Q: What is the target, and what is its site like?

A: It is a PEP-CTERM protein-sorting domain-containing protein from Duganella. The site spans strands and adjoining loops, where glycines and serines lie among hydrophobic and polar side chains.

Q: Here is the target sequence: MKLKFIALAAMLAGSIATGAHAGTINGVTTPDIELKQNSSNPNYWTASFGNVPVNGAEGNFSDVFTFTPVLTSPSMASGAFVNFKLFGFGDLNSVTATLNGKSFTASASQPYLFTLDPVMLGAGPLTLTISGIVSSAGGSYGGNLNVLAVPEPETYGMMLGGLGLLGFMARRRKKN

And here is the starting design, a helical minibinder of 69 residues: LKKLLDFLEDQAKDEENKHNEGFIKIAKEAVDYYSGGEDNEEEEKEMIEILKEFFKKQKERNKFFLGLA

Computed backbone of the complex, before any changes:
Amino acid sequence: MKLKFIALAAMLAGSIATGAHAGTINGVTTPDIELKQNSSNPNYWTASFGNVPVNGAEGNFSDVFTFTPVLTSPSMASGAFVNFKLFGFGDLNSVTATLNGKSFTASASQPYLFTLDPVMLGAGPLTLTISGIVSSAGGSYGGNLNVLAVPEPETYGMMLGGLGLLGFMARRRKKN
Amino acid sequence: LKKLLDFLEDQAKDEENKHNEGFIKIAKEAVDYYSGGEDNEEEEKEMIEILKEFFKKQKERNKFFLGLA
């Protein structure tokens, strides 16, 4: 029987990453997930992530996903994932998740759906951590990220600085 | 189980779900991994409802992010 690779969840084979942003899925170091650039908007990126199954041994799990490329500018990001409730197998309990320290929340109407509403992130590595308790029957999850690179702040700063300078000069003339 | 797989295949055909291709593959892998268990029609229906809400949310977010560009 061919062992089904959890290729979408983690690329377990061949990843012996020791970098600061290497992922860890089911206790195994994993390569970065590649963000997919939108064909219509080059500043908009998406990725999918998941773990099928989370380590089947009972107890705590903590999975870390890392993404490439790193964020080169402040970016707006959102995400969602589903705790898969399937077929008399256990589900994941006490699930928590963060994207660069920003916490996902469980949907009040669907507690198996977790969401992170759009939030600003600073430049740097993009890291998603998902933790909880896996039952002896196992559990799984999957989701998506949305990332929008914000145009360089230097352009906005020059616009705001110019308006501020004009306002300062106008105020000075009034005073005189 | 078939209803859930059919639902996921229908979602994969929806052009508005192109950015969700990776998620759909992961969801299919989860179904396949657990397919040896006893089928439960109510759990299947519950999962489909959760996924409907997920896809609705993701479509709204995709429009939001595209609109900001």

How are its mutants judged?

A: Every structure and binding effect here is computed, not measured. Each mutant is compared with the parent sequence, meaning the best design so far.

Q: What does F23L+E44G+A69L do?

A: It is predicted to be deleterious. Binder Phe23, in helix 2, lies across the target's Val82, Phe84, Gly142 and Gly143. Leucine retains only Gly142 and a backbone hydrogen bond to target Ser48, suggesting poorer coverage of this patch. Binder Gly44 also nearly loses target Phe87, and binder Leu69 leaves target Asn41, so the blame may be shared.

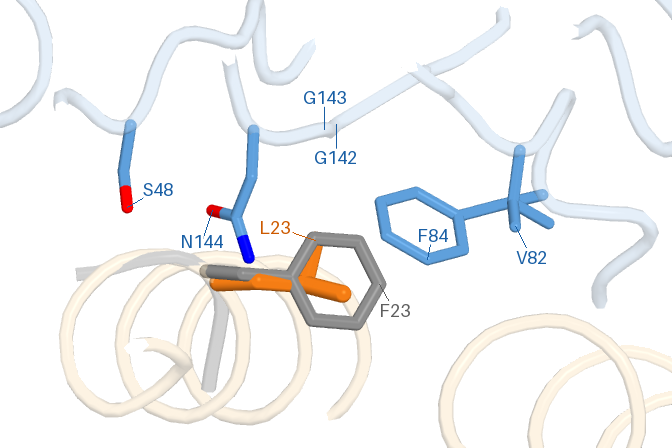
F23L, with the old side chain gray, the new one orange, and target residues including Val82, Phe84 and Gly142 blue. Each close-up shows one of several predicted models, with close polar atoms joined by dashes; the description keeps to bonds found in a majority of the models.

Q: And L1F+D32S+F65L?

A: Predicted binding is about the same. In helix 3, Leu65 keeps the target's Tyr44, Met76 and Asn146 but gives up its Ala77, Ser78, Pro118 and Leu148. New contacts, such as binder Tyr33 against target Val52, may compensate. Binder position 1 still meets target Phe87, and position 32 hardly reaches the target.

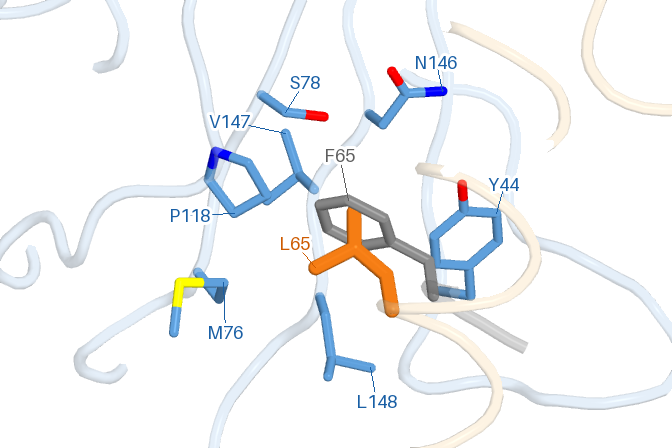
F65L beside target Tyr44, Met76 and Asn146.

Q: How does F23E+L68R fare?

A: Predicted affinity decreases. Binder Glu23 hydrogen-bonds to target Ser48 and Asn144 but abandons the hydrophobic patch, probably a poor exchange. In the binder's tail, Arg68 only grazes target Leu148, whereas leucine rests against both that residue and target Met76.

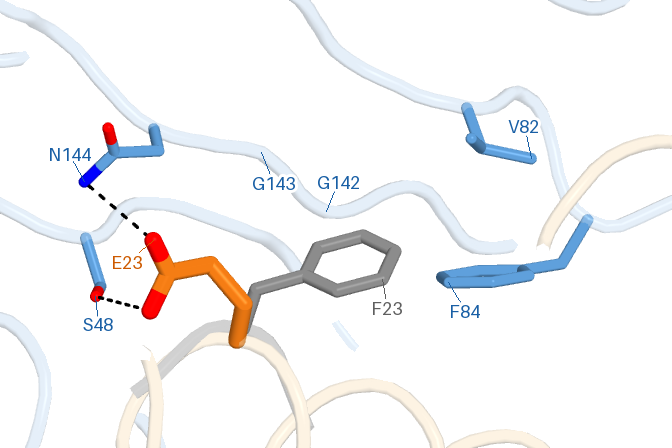
F23E near target Ser48, Phe84 and Asn144.

Q: What about Y34A+F65Y?

A: The pair is predicted to be neutral. In helix 2, Ala34 keeps target Leu86 but loses target Phe89 and the hydrogen bond to target Ser140. Binder Tyr65 preserves much of the ring's contact and adds hydrogen bonding to target Ser78. The effects may cancel, or both may be small.

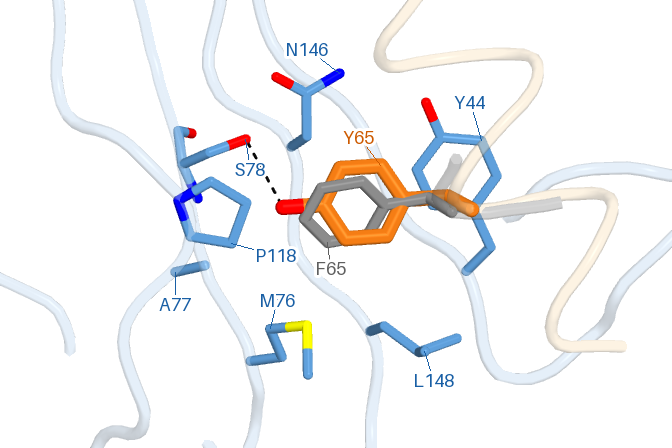
F65Y among target Tyr44, Ser78 and Leu148.

Q: What happens with F23N+V31M?

A: Predicted binding is weaker. Binder Asn23 hydrogen-bonds to the backbone of target Gly143 but no longer covers target Val82 and Phe84. Binder position 31 only brushes target Leu86 either way, so losing the ring is the likelier cause.

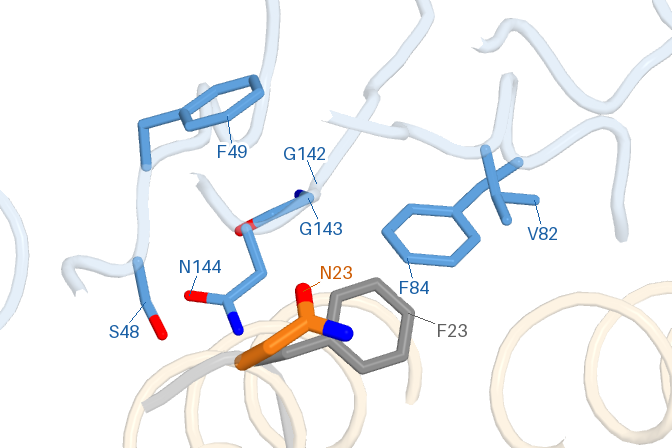
F23N with target Val82, Phe84 and Gly143.

Q: And Y34R+R61F+L68N?

A: Predicted affinity is essentially unchanged. In helix 3, Arg61 forms a salt bridge with target Asp117 and hydrogen bonds to the target backbone at Gly79 and Leu116. Phenylalanine instead lies against the target's Ser78, Gly79, Asp117 and Pro118, perhaps an even trade. Binder Arg34 moves its hydrogen bond from target Ser140 to the backbone of target Phe87, while binder Asn68 largely disengages.

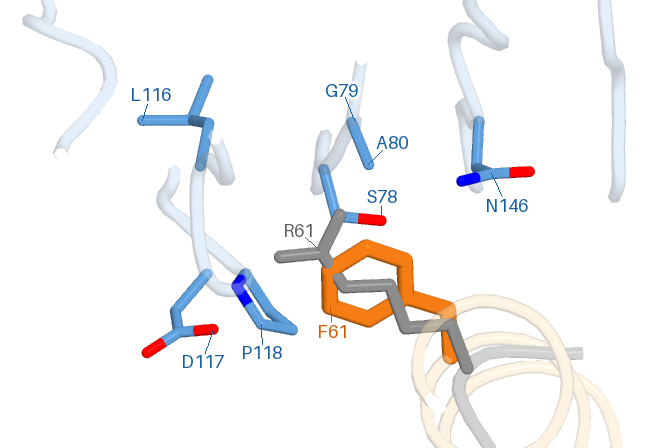
R61F beside target Ser78, Gly79, Asp117 and Pro118.

Q: What comes of D32G+E44I+E46D?

A: This mutant is predicted to be deleterious. In helix 3, Ile44 loses contact with target Phe87, and the shorter Asp46 loses the salt bridge to target Lys85. Binder position 32 stays off the interface, though glycine could loosen helix 2. These causes cannot be separated.

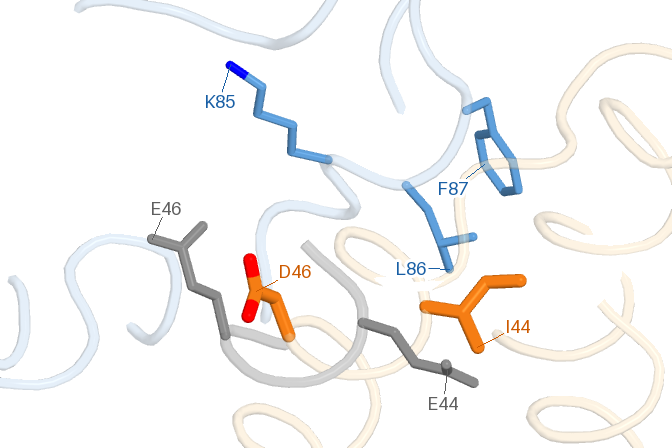
E44I and E46D near target Lys85, Leu86 and Phe87.

Q: How about M47Q+E53Q?

A: The predicted effect is neutral. Binder Gln47, similar in length to methionine, keeps target Phe84 and Lys85 and adds a hydrogen bond to the latter's backbone. Further along helix 3, Gln53 loses target Leu113 and hydrogen bonds to target Ser107 and Ser109, possibly offsetting that gain.

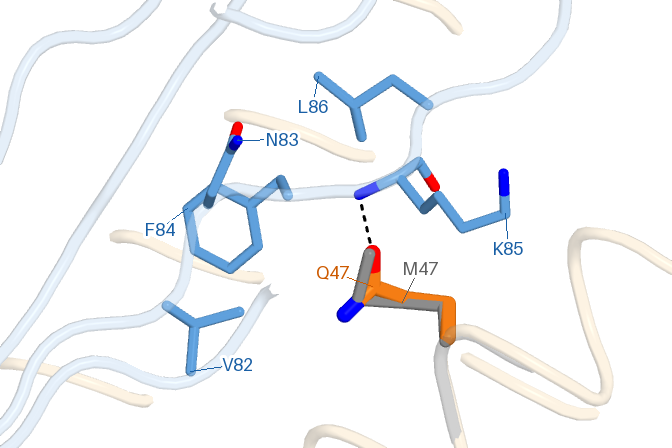
M47Q alongside target Phe84 and Lys85.

Q: What does E46Q+R61W+L66E do?

A: Predicted affinity increases, and this becomes the parent sequence. Binder Trp61 exchanges arginine's polar bonds for broad contact with the target's Ser78, Gly79, Ala80, Thr115, Leu116 and Pro118. Binder Glu66 keeps target Tyr44 and adds a hydrogen bond to target Asn38. The gain comes although binder Gln46 drops the salt bridge to target Lys85, so that bridge appears dispensable. No single mutation can take the credit.

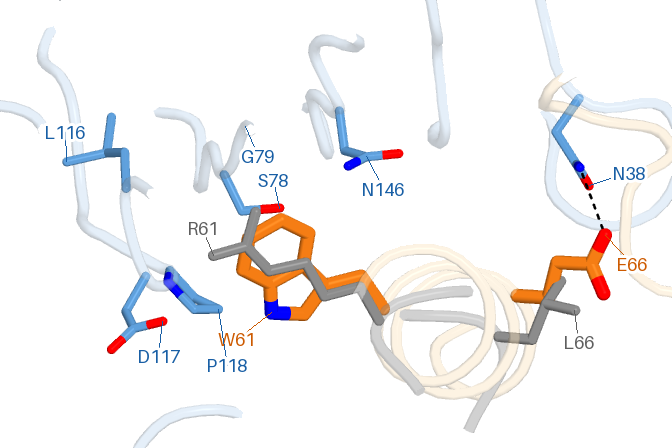
R61W and L66E with target Asn38, Ser78, Leu116 and Pro118.

Q: And I50T+A69Q?

A: The pair is predicted to be beneficial and is carried forward. In helix 3, Thr50 retains isoleucine's contacts with target Val82, Gln110 and Tyr112, adds target Leu113, and hydrogen-bonds to that same Gln110. Having both a methyl and a hydroxyl plausibly suits this mixed surface. Binder Gln69 only skims the target, though its contribution cannot be excluded, and binder Lys57 regains a salt bridge to target Asp117.

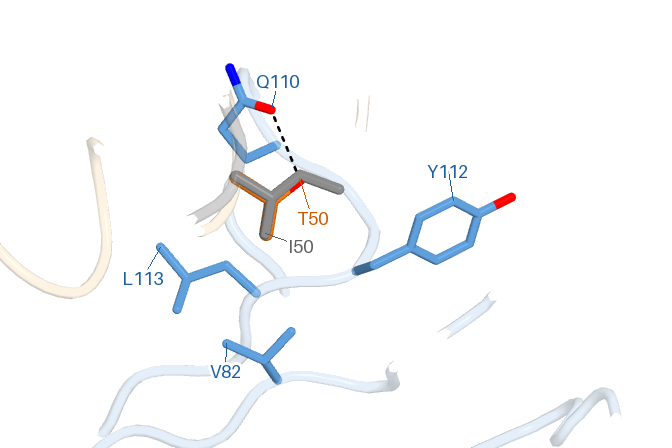
I50T among target Val82, Gln110, Tyr112 and Leu113.

Q: How does E49Q+E53F+W61I fare?

A: Predicted binding holds level, so the parent sequence stays. Binder Ile61 loses most of tryptophan's contact, binder Phe53 keeps target Gln110 and Leu113, and binder Gln49 remains peripheral. New contacts from binder Gln46 and Thr50 to target Pro111 may compensate, but the result cautions against treating tryptophan as essential.

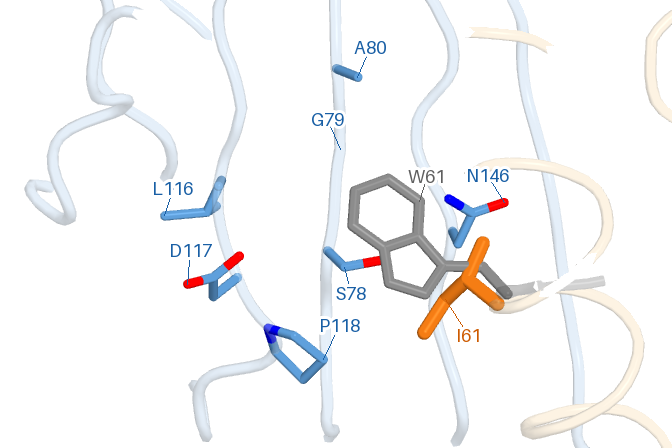
W61I near target Ser78, Pro118 and Asn146.

Q: What about Y34A+D39E+L68Q?

A: It is predicted to be neutral and is not retained. Binder Ala34 loses tyrosine's hydrogen bonds and its contact with target Phe87, which Glu39 in a binder loop now leans against. Binder Gln68, like leucine, touches target Leu148 and makes a backbone hydrogen bond to target Asn41.

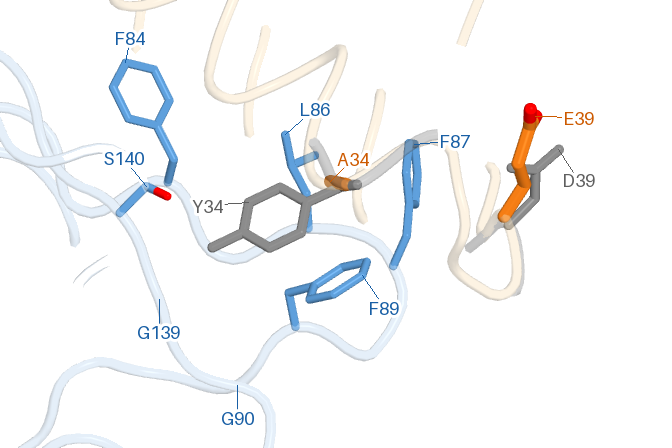
Y34A and D39E beside target Leu86, Phe87, Phe89 and Ser140.

Q: What happens with N20V+L68Q?

A: Predicted binding is stronger, making this the parent sequence. In the loop before helix 2, Val20 replaces a hydrogen bond to target Asn144 with nonpolar contact against it, while binder Phe54 and Gln58 stop resting against that residue. Binder Tyr33 gains target Val52. Since binder Gln68 keeps its contacts and also appears in a neutral mutant, valine is the likelier contributor, though it is not tested alone.

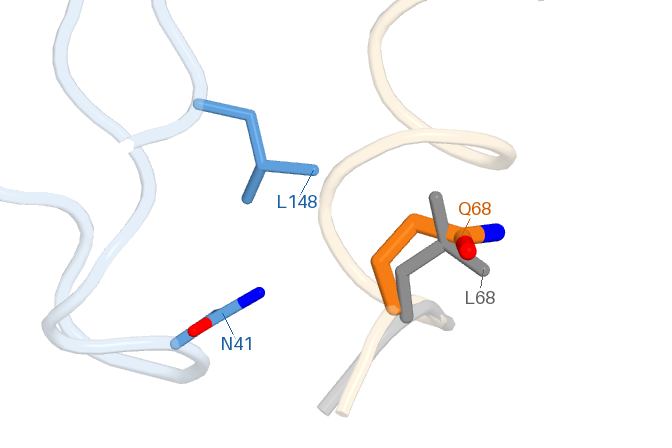
L68Q next to target Asn41 and Leu148.

Q: And E29I+V31F+F65Q?

A: Predicted affinity decreases sharply. Binder Gln65 still reaches the target's Asn41, Tyr44 and Leu148 but loses its Met76, Ser78, Pro118 and Asn146. With leucine and tyrosine tolerated earlier, this position probably needs hydrophobic bulk. The helix 2 mutations may matter too: Ile29 now meets target Leu8 and Leu12, outside the site, and Phe31 meets target Phe84 and Leu86.

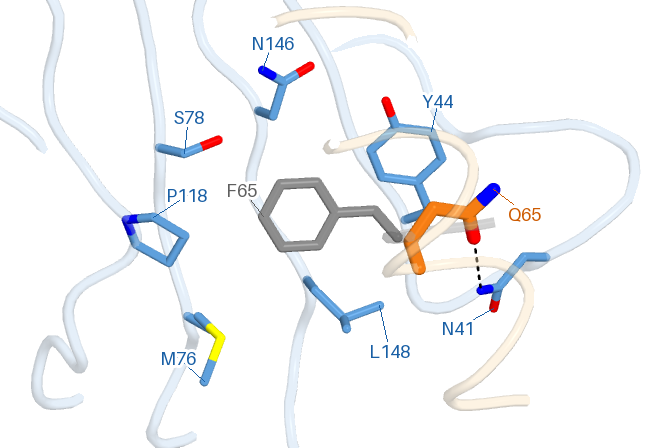
F65Q among target Tyr44, Met76, Pro118 and Leu148.

Q: What comes of E21D+F23M+L51V?

A: Predicted binding is weaker. Binder Met23 keeps the same partners as phenylalanine, so the contacts show no loss there, although a flexible chain may fit less well than a flat ring. In helix 3, the shorter Val51 scarcely reaches target Val82, and binder Asp21 loses a faint contact with target Lys36.

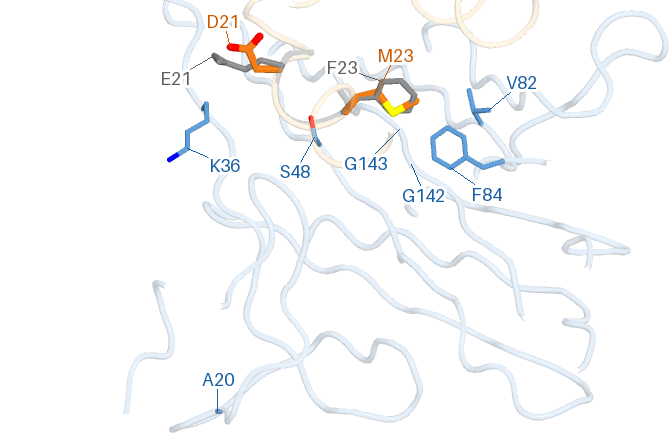
F23M and E21D with target Lys36, Val82, Phe84 and Gly142.

Q: Which design is best overall?

A: The one carrying N20V+E46Q+I50T+R61W+L66E+L68Q+A69Q. Its predicted binding is far stronger than the starting design's, and its interface is modelled with confidence.

Its sequence is: LKKLLDFLEDQAKDEENKHVEGFIKIAKEAVDYYSGGEDNEEEEKQMIETLKEFFKKQKEWNKFFEGQQ

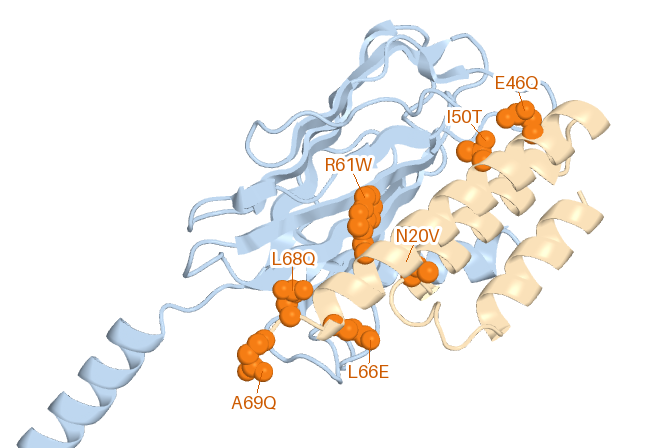
The final complex, with the target pale blue, the binder pale orange and side chains that differ from the start as orange spheres.

Q: What does this target want from a binder?

A: The predictions favor hydrophobic cover over the target's Val82 and Phe84, supplied by binder Phe23, Met47, Leu51 and Phe54. They also favor a large hydrophobic side chain at binder position 65, against target Tyr44 and Met76.

Around these, the favored combination includes binder Thr50 and Glu66, which pair close contact with hydrogen bonds to target Gln110 and Asn38 respectively, along with binder Val20 and Trp61. Each arrives with other mutations, so individual credit is uncertain. Binder positions 34, 53, 61 and 68 accept varied chemistry.

The predictions argue against replacing binder Phe23, since every mutant doing so fares worse, even with new hydrogen bonds. More tentatively, they disfavor glutamine at binder position 65, shortening binder Leu51, and breaking the contact between binder Glu44 and target Phe87.